# Ranking nanobody variants against Cas2

Our target is the bacterial CRISPR-associated endoribonuclease Cas2.

Here is its sequence: MTTYVLYDIPNDAIRTRVAEVCKDYGLQRVQFSAFLGTLTRNKREELYLRIGDVLGDASGKILIQPVCDKDLRTCLTIDNPLDEDDPSDDRTVDAAGH

And here is the starting nanobody, numbered sequentially rather than by an antibody scheme: QVQLVESGGGLVQPGGSLRLSCAASGRGSPISSFIFLAWFRQAPGQGLEAVATIMVVFDSTYYADSVKGRFTISRDNSKNTLYLQMNSLRAEDTAVYYCAALDYGSPSYSYWGQGTLVTVSS

Structure prediction before any mutation:
């Protein structure tokens, strides 16, 4: 199932470690502090526990959001068909400089 | 379908202030349902630059180094409107400013306004 991982972690070292855990689970960074990929339910639950351990008692907010195909199809069909190239790629620049 | 419409651009002197608004309308997603809301700008002959961003779920804000301390991004969910408060404006802030939204299910910003021109000149 398509899964977003979104976080706001003030501590730089812990934020970097959370990003590395996301990459270990095969997620790809799509924006600063935002990852996207496909996880089974078991892997998503495992990721939750692993990231919780990395965060420990430190300040931070983490959301792991699965999105089903129905929700994805609804988002994509509002104004822009699924078979269209993304015309905004040249116009979307994140703060991390991707 | 969401439509984004910017307003509040214009001519201002250096050191001045402007507040940009981005009203979201149409059937579908309120601004509170997006992953990111952002202001971008494009100066004449330059590439597109991300100026300020909100990660909606946490209400976390991020700024380009060139505008930190001078610009403030905010939103009012009840008015379905994103704002950019621009203070201490400089000539190099002259650009067309765009609001944009990144929705769930998209790898990039898919909703864009038409742009509003900000000119900072003596």
């Amino acid at each position: 199932m398509t899964t977003y991982v979104l976080y706001d972690i003030p501590n730089d070292a812990i934020r970097t470690r959370v990003a590395e855990v996301c990459k270990d689970y095969g997620l790809q960074r799509v924006q600063f502090s935002a990852f996207l990929g496909t996880l089974t339910r078991n892997k998503r639950e495992e990721l939750y526990l692993r990231i919780g351990d990395v965060l420990g008692d430190a300040s931070g907010k983490i959301l792991i959001q699965p999105v089903c195909d129905k929700d994805l199809r609804t988002c994509l069909t509002i104004d822009n068909p699924l078979d269209e190239d993304d015309p905004s790629d040249d116009r979307t620049v994140d703060a991390a400089g991707h | 379908q969401v439509q984004l419409v910017e307003s509040g651009g214009g001519l201002v002197q250096p050191g001045g202030s402007l507040r940009l608004s981005c009203a979201a309308s149409g059937r579908g997603s309120p601004i509170s349902s997006f992953i990111f809301l952002a202001w971008f700008r494009q100066a004449p002959g330059q590439g597109l630059e991300a100026v300020a961003t909100i990660m909606v779920v946490f209400d976390s804000t991020y700024y380009a180094d060139s505008v930190k301390g001078r610009f403030t991004i905010s939103r009012d969910n009840s008015k379905n409107t994103l704002y950019l408060q621009m203070n201490s404006l400089r000539a190099e802030d002259t650009a067309v400013y765009y609001c944009a939204a990144l929705d769930y299910g998209s790898p990039s910003y898919s909703y864009w306004g038409q742009g509003t021109l900000v000119t900072v000149s003596s």

Every structure and every effect on binding comes from a prediction model's assessment of the interface, with nothing measured.

## 1. F58→R

We begin in the binder's CDR2 with F58→R, which ranks far lower than the start. The phenylalanine lies against target strand residues L6, Y7, D8, K61, I62 and L63. With arginine, the model cannot place the binder reliably. A charged, flexible side chain probably suits this partly hydrophobic patch poorly, even with D8 nearby.

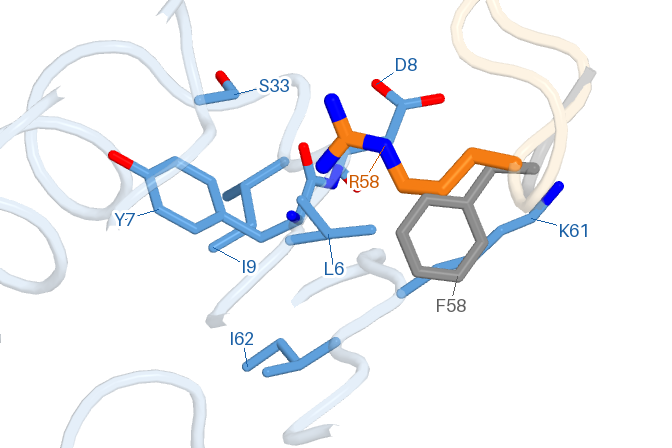
F58→R, with the old side chain gray, the new one orange, and target residues including L6, D8 and K61 blue. In every panel, a dashed line is a polar contact in that particular model; the text goes by what most predictions agree on, which may be fewer bonds.

## 2. G105→Y

In CDR3, G105→Y ranks higher and becomes the best design so far. The glycine's backbone hydrogen bond to target Y4 goes, and the tyrosine finds no lasting partner. But the binder shifts, bringing its Y104 against target Q65 and its P107 against target V30, so the benefit may be indirect.

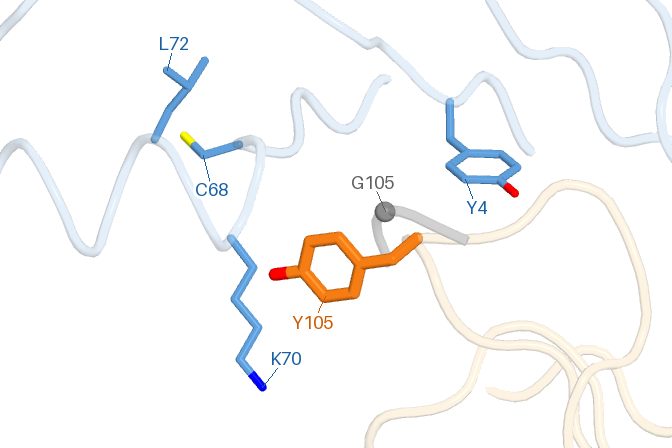
G105→Y, with target Y4, C68, K70 and L72.

## 3. L102→W

Add L102→W in the same loop, and the design is more likely to bind, by the model, so we keep it. Leucine touches target Q31; tryptophan also reaches V30 and hydrogen-bonds to Y4, plausibly thanks to its broad ring and NH group. As the pose adjusts, binder Y104 and Y109 gain hydrogen bonds to target Y4 and Q31 respectively. Binder M55 meets target L6, while P107 leaves V30.

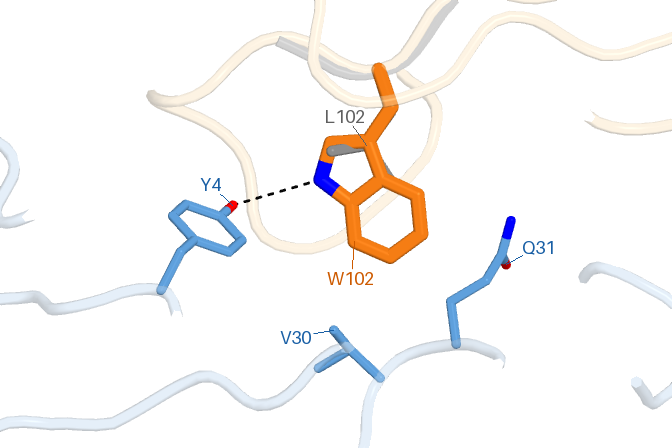
L102→W, with target Y4, V30 and Q31.

## 4. F36→Y

F36→Y, in CDR1, ranks far lower than the best design so far. The phenylalanine rests on target Q31 and A34, and adding just a hydroxyl leaves no trustworthy pose. There may be no room for that oxygen, or no partner for it once buried.

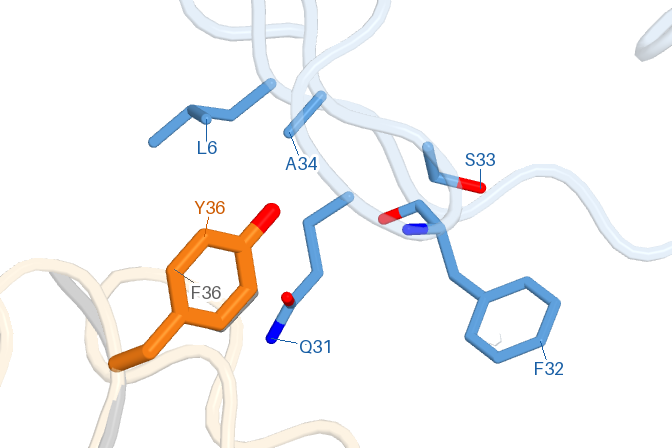
F36→Y, with target L6 and Q31 through A34.

## 5. S110→T

With S110→T, the ranking hardly moves. Neither side chain at this CDR3 position holds a contact with the target. The pose shifts and binder Y104 loses its backbone hydrogen bond to target Y4, suggesting that this bond alone is dispensable. Serine stays.

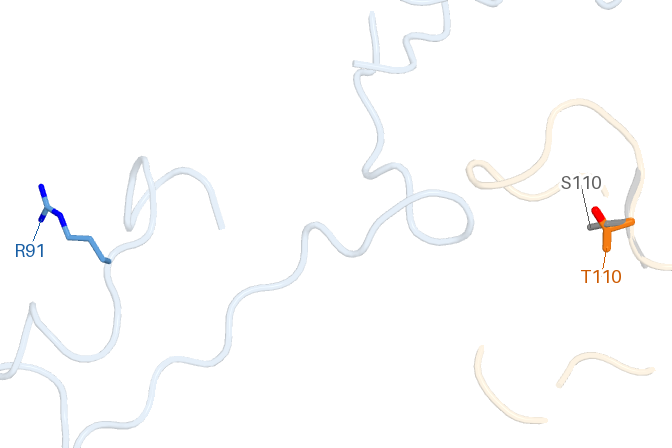
S110→T, with target R91.

## 6. Y104→L

Y104→L also ranks about level, and we keep the tyrosine. Leucine preserves this CDR3 residue's backbone hydrogen bond to target Y4 and its packing against Y4, Q65 and V67, so an aromatic ring seems optional. Elsewhere, binder W102 settles against target Y4, while binder I35 loses target L6.

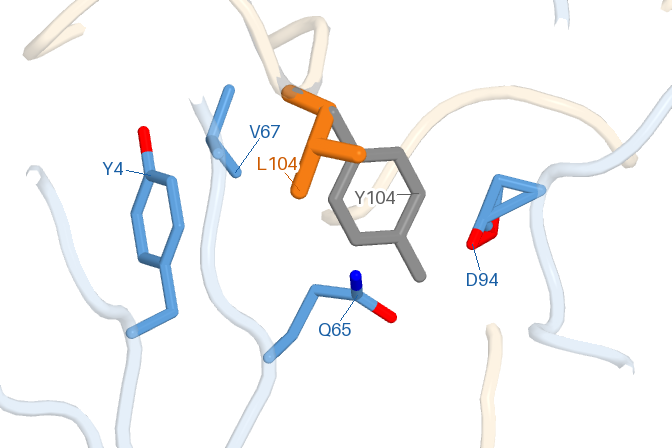
Y104→L, with target Y4, Q65, V67 and D94.

## 7. I35→V

Back in CDR1, I35→V ranks higher and is carried forward. Valine is one carbon smaller, yet touches the same target residues, Y4 and L6. The binder resettles, with its W102 now lying against Y4 too. Perhaps the shorter side chain allows a closer fit, though the previous variant gains that W102 contact without benefit.

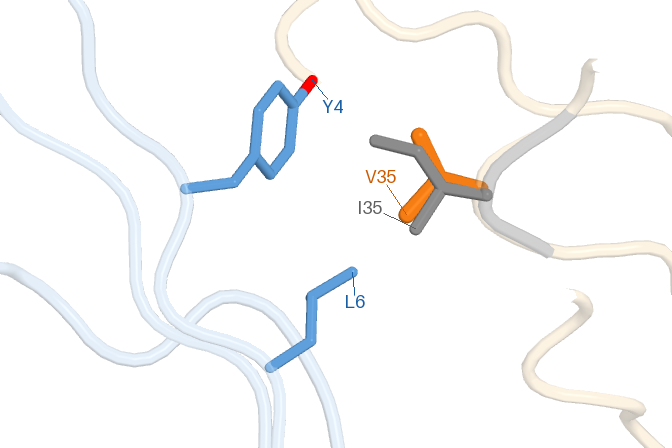
I35→V, with target Y4 and L6.

## 8. Y111→H

Y111→H leaves the design about as likely to bind, by the model, and is set aside. Neither ring engages the target steadily from this end of CDR3. Binder Y109 stops packing against target Q31 as the pose shifts, at no apparent cost.

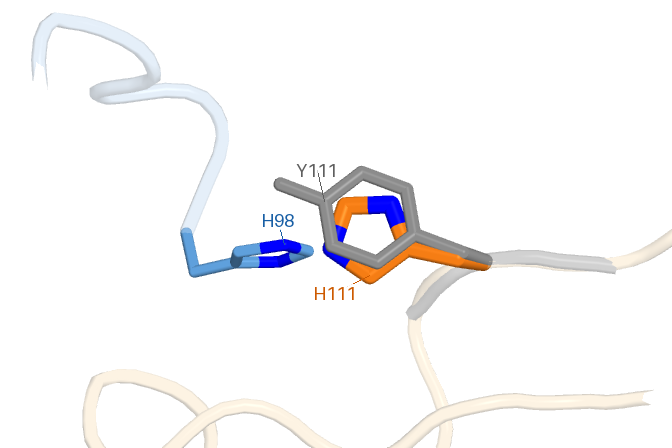
Y111→H, with target H98.

## 9. F58→N

We return to CDR2 with F58→N, and the variant ranks far lower. Where phenylalanine spans target L6 through D8 and K61 through L63, asparagine yields no dependable pose. It is presumably too small and polar to cover that surface.

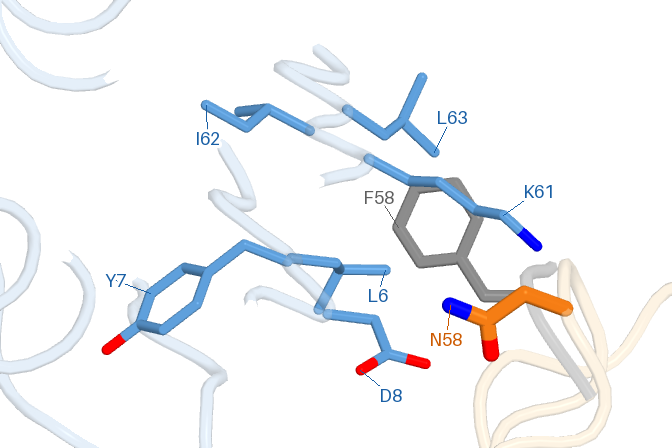
F58→N, with target L6 through D8 and K61 through L63.

## 10. V35→M

V35→M makes the design far less likely to bind, by the model. Methionine still touches target Y4 and L6, but Y4 loses both the packing from binder W102 and the backbone hydrogen bond from binder Y104. Other variants tolerate either loss alone, so my reading is that the longer side chain disturbs the broader fit around Y4.

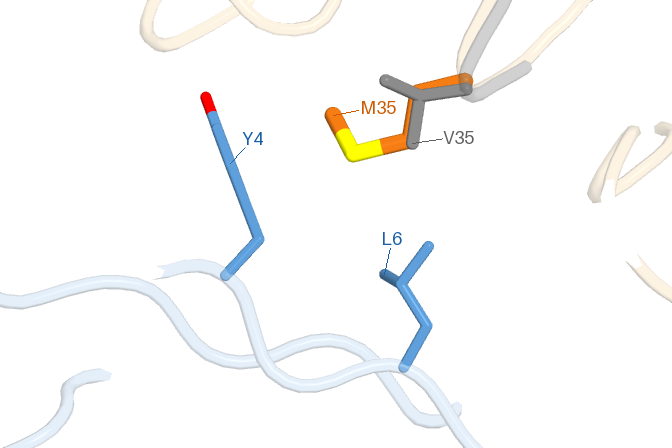
V35→M, with target Y4 and L6.

## 11. Y104→R

Next is Y104→R, which ranks lower. The backbone hydrogen bond to target Y4 survives, but the packing against Y4, Q65 and V67 disappears. Recall that leucine keeps those contacts and holds its rank: this position appears to want a hydrophobic surface.

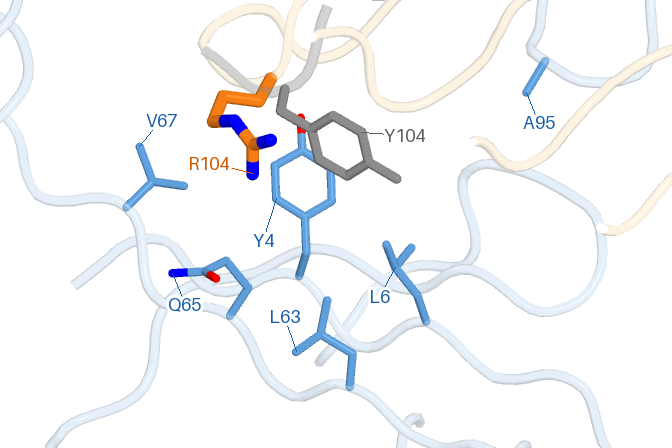
Y104→R, with target residues including Y4, Q65 and V67.

## 12. F58→M

What about F58→M? It ranks far lower. Phenylalanine's contacts across the target strands around L6 and L63 give way to an uncertain pose. Since methionine is hydrophobic too, we can infer that the ring's flat, rigid shape matters as well.

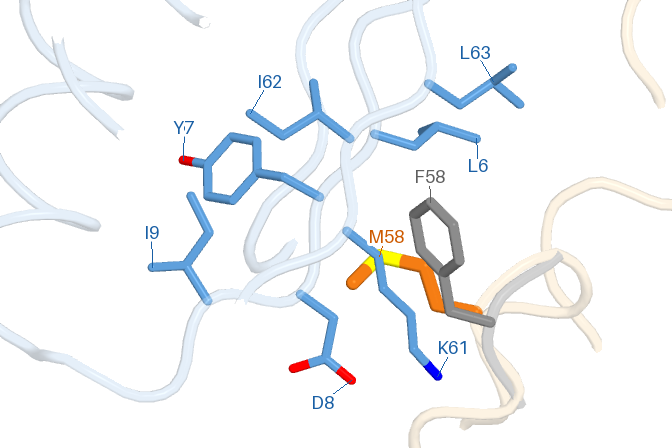
F58→M, with target L6 through I9 and K61 through L63.

## 13. Y105→M

The substitution Y105→M makes little difference to the ranking, so tyrosine remains. In the best design so far, this CDR3 tyrosine has come to rest on target V67. Methionine touches target C75 instead, and binder W102 stops packing against target Y4. The exact partner of position 105 seems to matter little.

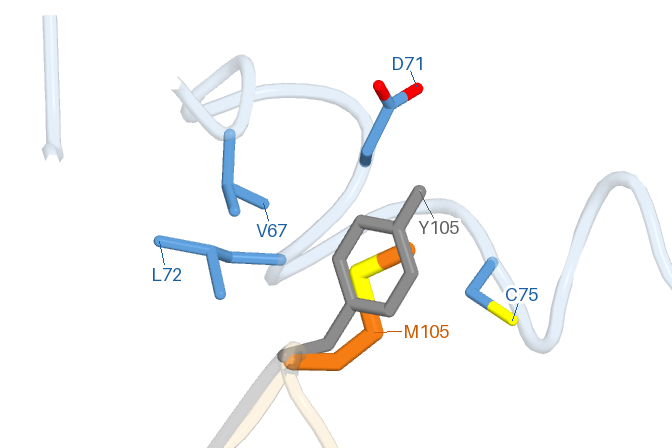
Y105→M, with target V67, D71, L72 and C75.

## 14. M55→R

By the model, M55→R is far less likely to bind. This CDR2 methionine sits against target L6 and S33, and with arginine no convincing arrangement emerges. Burying a charge beside that leucine is a likely difficulty.

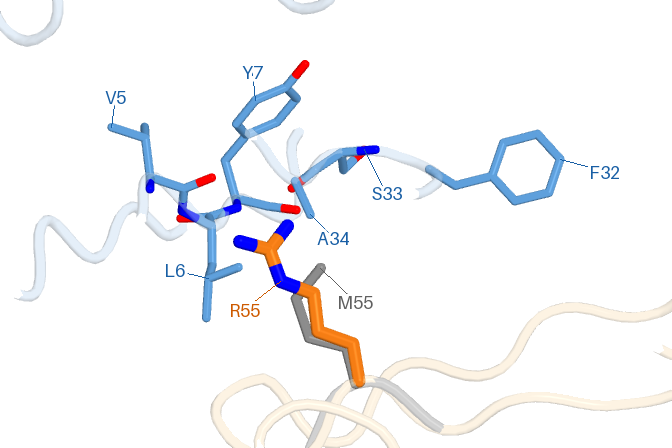
M55→R, with target V5 through Y7 and F32 through A34.

## 15. F58→R

Now F58→R comes up again, this time in the design carrying V35, W102 and Y105, and it ranks far lower. Phenylalanine still covers the same target strands, and arginine again leaves the pose unresolved. The gains in the other loops apparently cannot compensate.

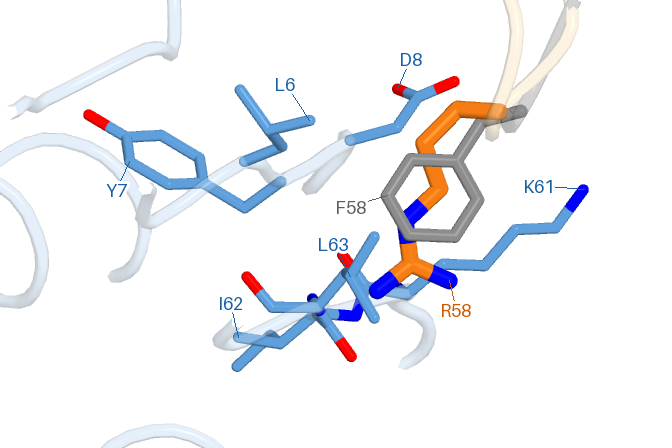
F58→R, with target L6 through D8 and K61 through L63.

## 16. Y111→R

Y111→R ranks about the same and is not kept. Like tyrosine, arginine has no persistent target contact, although binder W102 loses its packing against target Y4. Compare positions 55 and 58: arginine is probably tolerated here because it stays outside the interface.

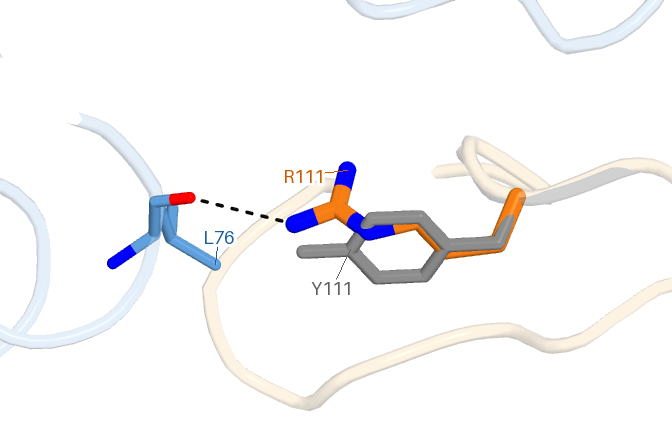
Y111→R, with target L76.

## 17. Y109→E

Nearby in CDR3, Y109→E sends the ranking far lower. The tyrosine both leans on target Q31 and hydrogen-bonds to it, whereas the glutamate variant cannot be placed with confidence. Glutamate can accept hydrogen bonds, but its shorter reach, missing ring or charge may be the obstacle.

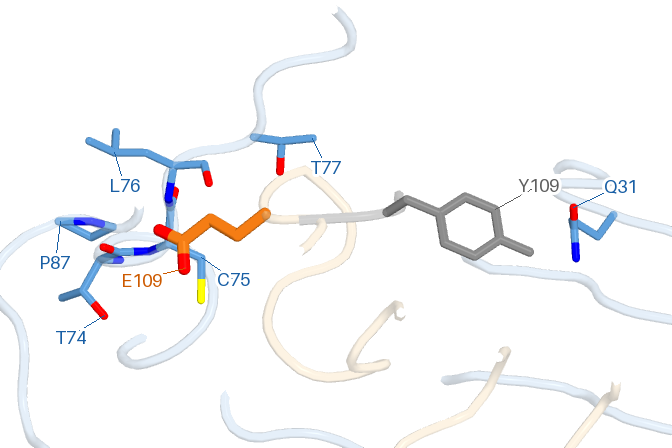
Y109→E, with target residues including Q31 and T74 through T77.

## 18. Y62→I

With Y62→I, in CDR2, the model finds binding far less likely. Tyrosine lies against target F32, while isoleucine meets R29 instead. The pose shifts, and the packing of binder W102 against target Y4 and Q31 is lost, as is that of binder Y109 against Q31. The aromatic pairing may help orient the whole nanobody.

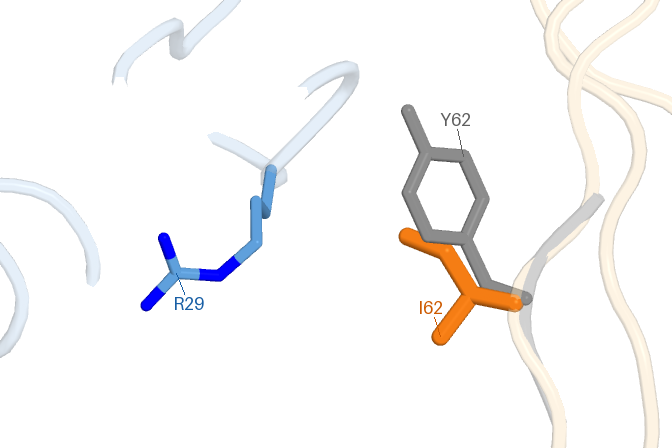
Y62→I, with target R29.

## What this target wants from a binder

The best design overall carries I35→V + L102→W + G105→Y. It ranks far higher than the start, though the model has only moderate confidence in its interface.

Here is its sequence: QVQLVESGGGLVQPGGSLRLSCAASGRGSPISSFVFLAWFRQAPGQGLEAVATIMVVFDSTYYADSVKGRFTISRDNSKNTLYLQMNSLRAEDTAVYYCAAWDYYSPSYSYWGQGTLVTVSS

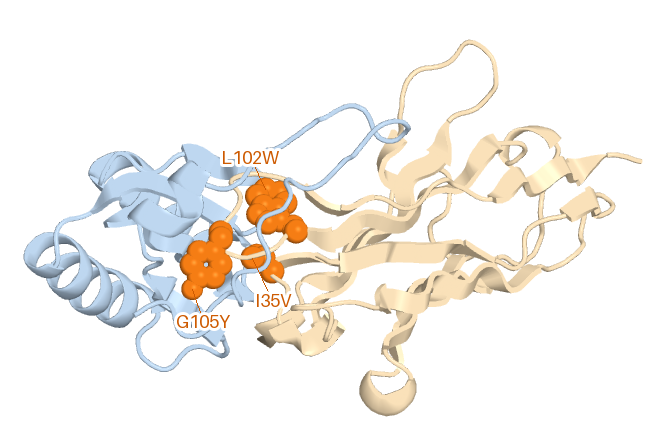
The whole complex, with the target pale blue, the binder pale orange, and the side chains of I35→V + L102→W + G105→Y as orange spheres.

So what do the predictions favor? In CDR2, they favor phenylalanine at 58 across the target's strands, an uncharged methionine at 55 beside target L6, and an aromatic ring at 62 against target F32. In CDR1, fit seems to be the priority: a compact valine at 35 against target Y4 and L6, and phenylalanine at 36 against target Q31 and A34.

In CDR3, they favor rings that both pack and hydrogen-bond: tryptophan at 102, reaching target Y4, V30 and Q31, and tyrosine at 109, facing Q31. Tyrosine or leucine serves at 104. At 105, tyrosine outranks glycine, and methionine does about as well as tyrosine. Positions 110 and 111 tolerate the substitutions tried.

The predictions argue against charge at binder positions 55, 58, 104 and 109, against losing the ring at 58 or 62, and against a longer side chain at 35 or even one added hydroxyl at 36.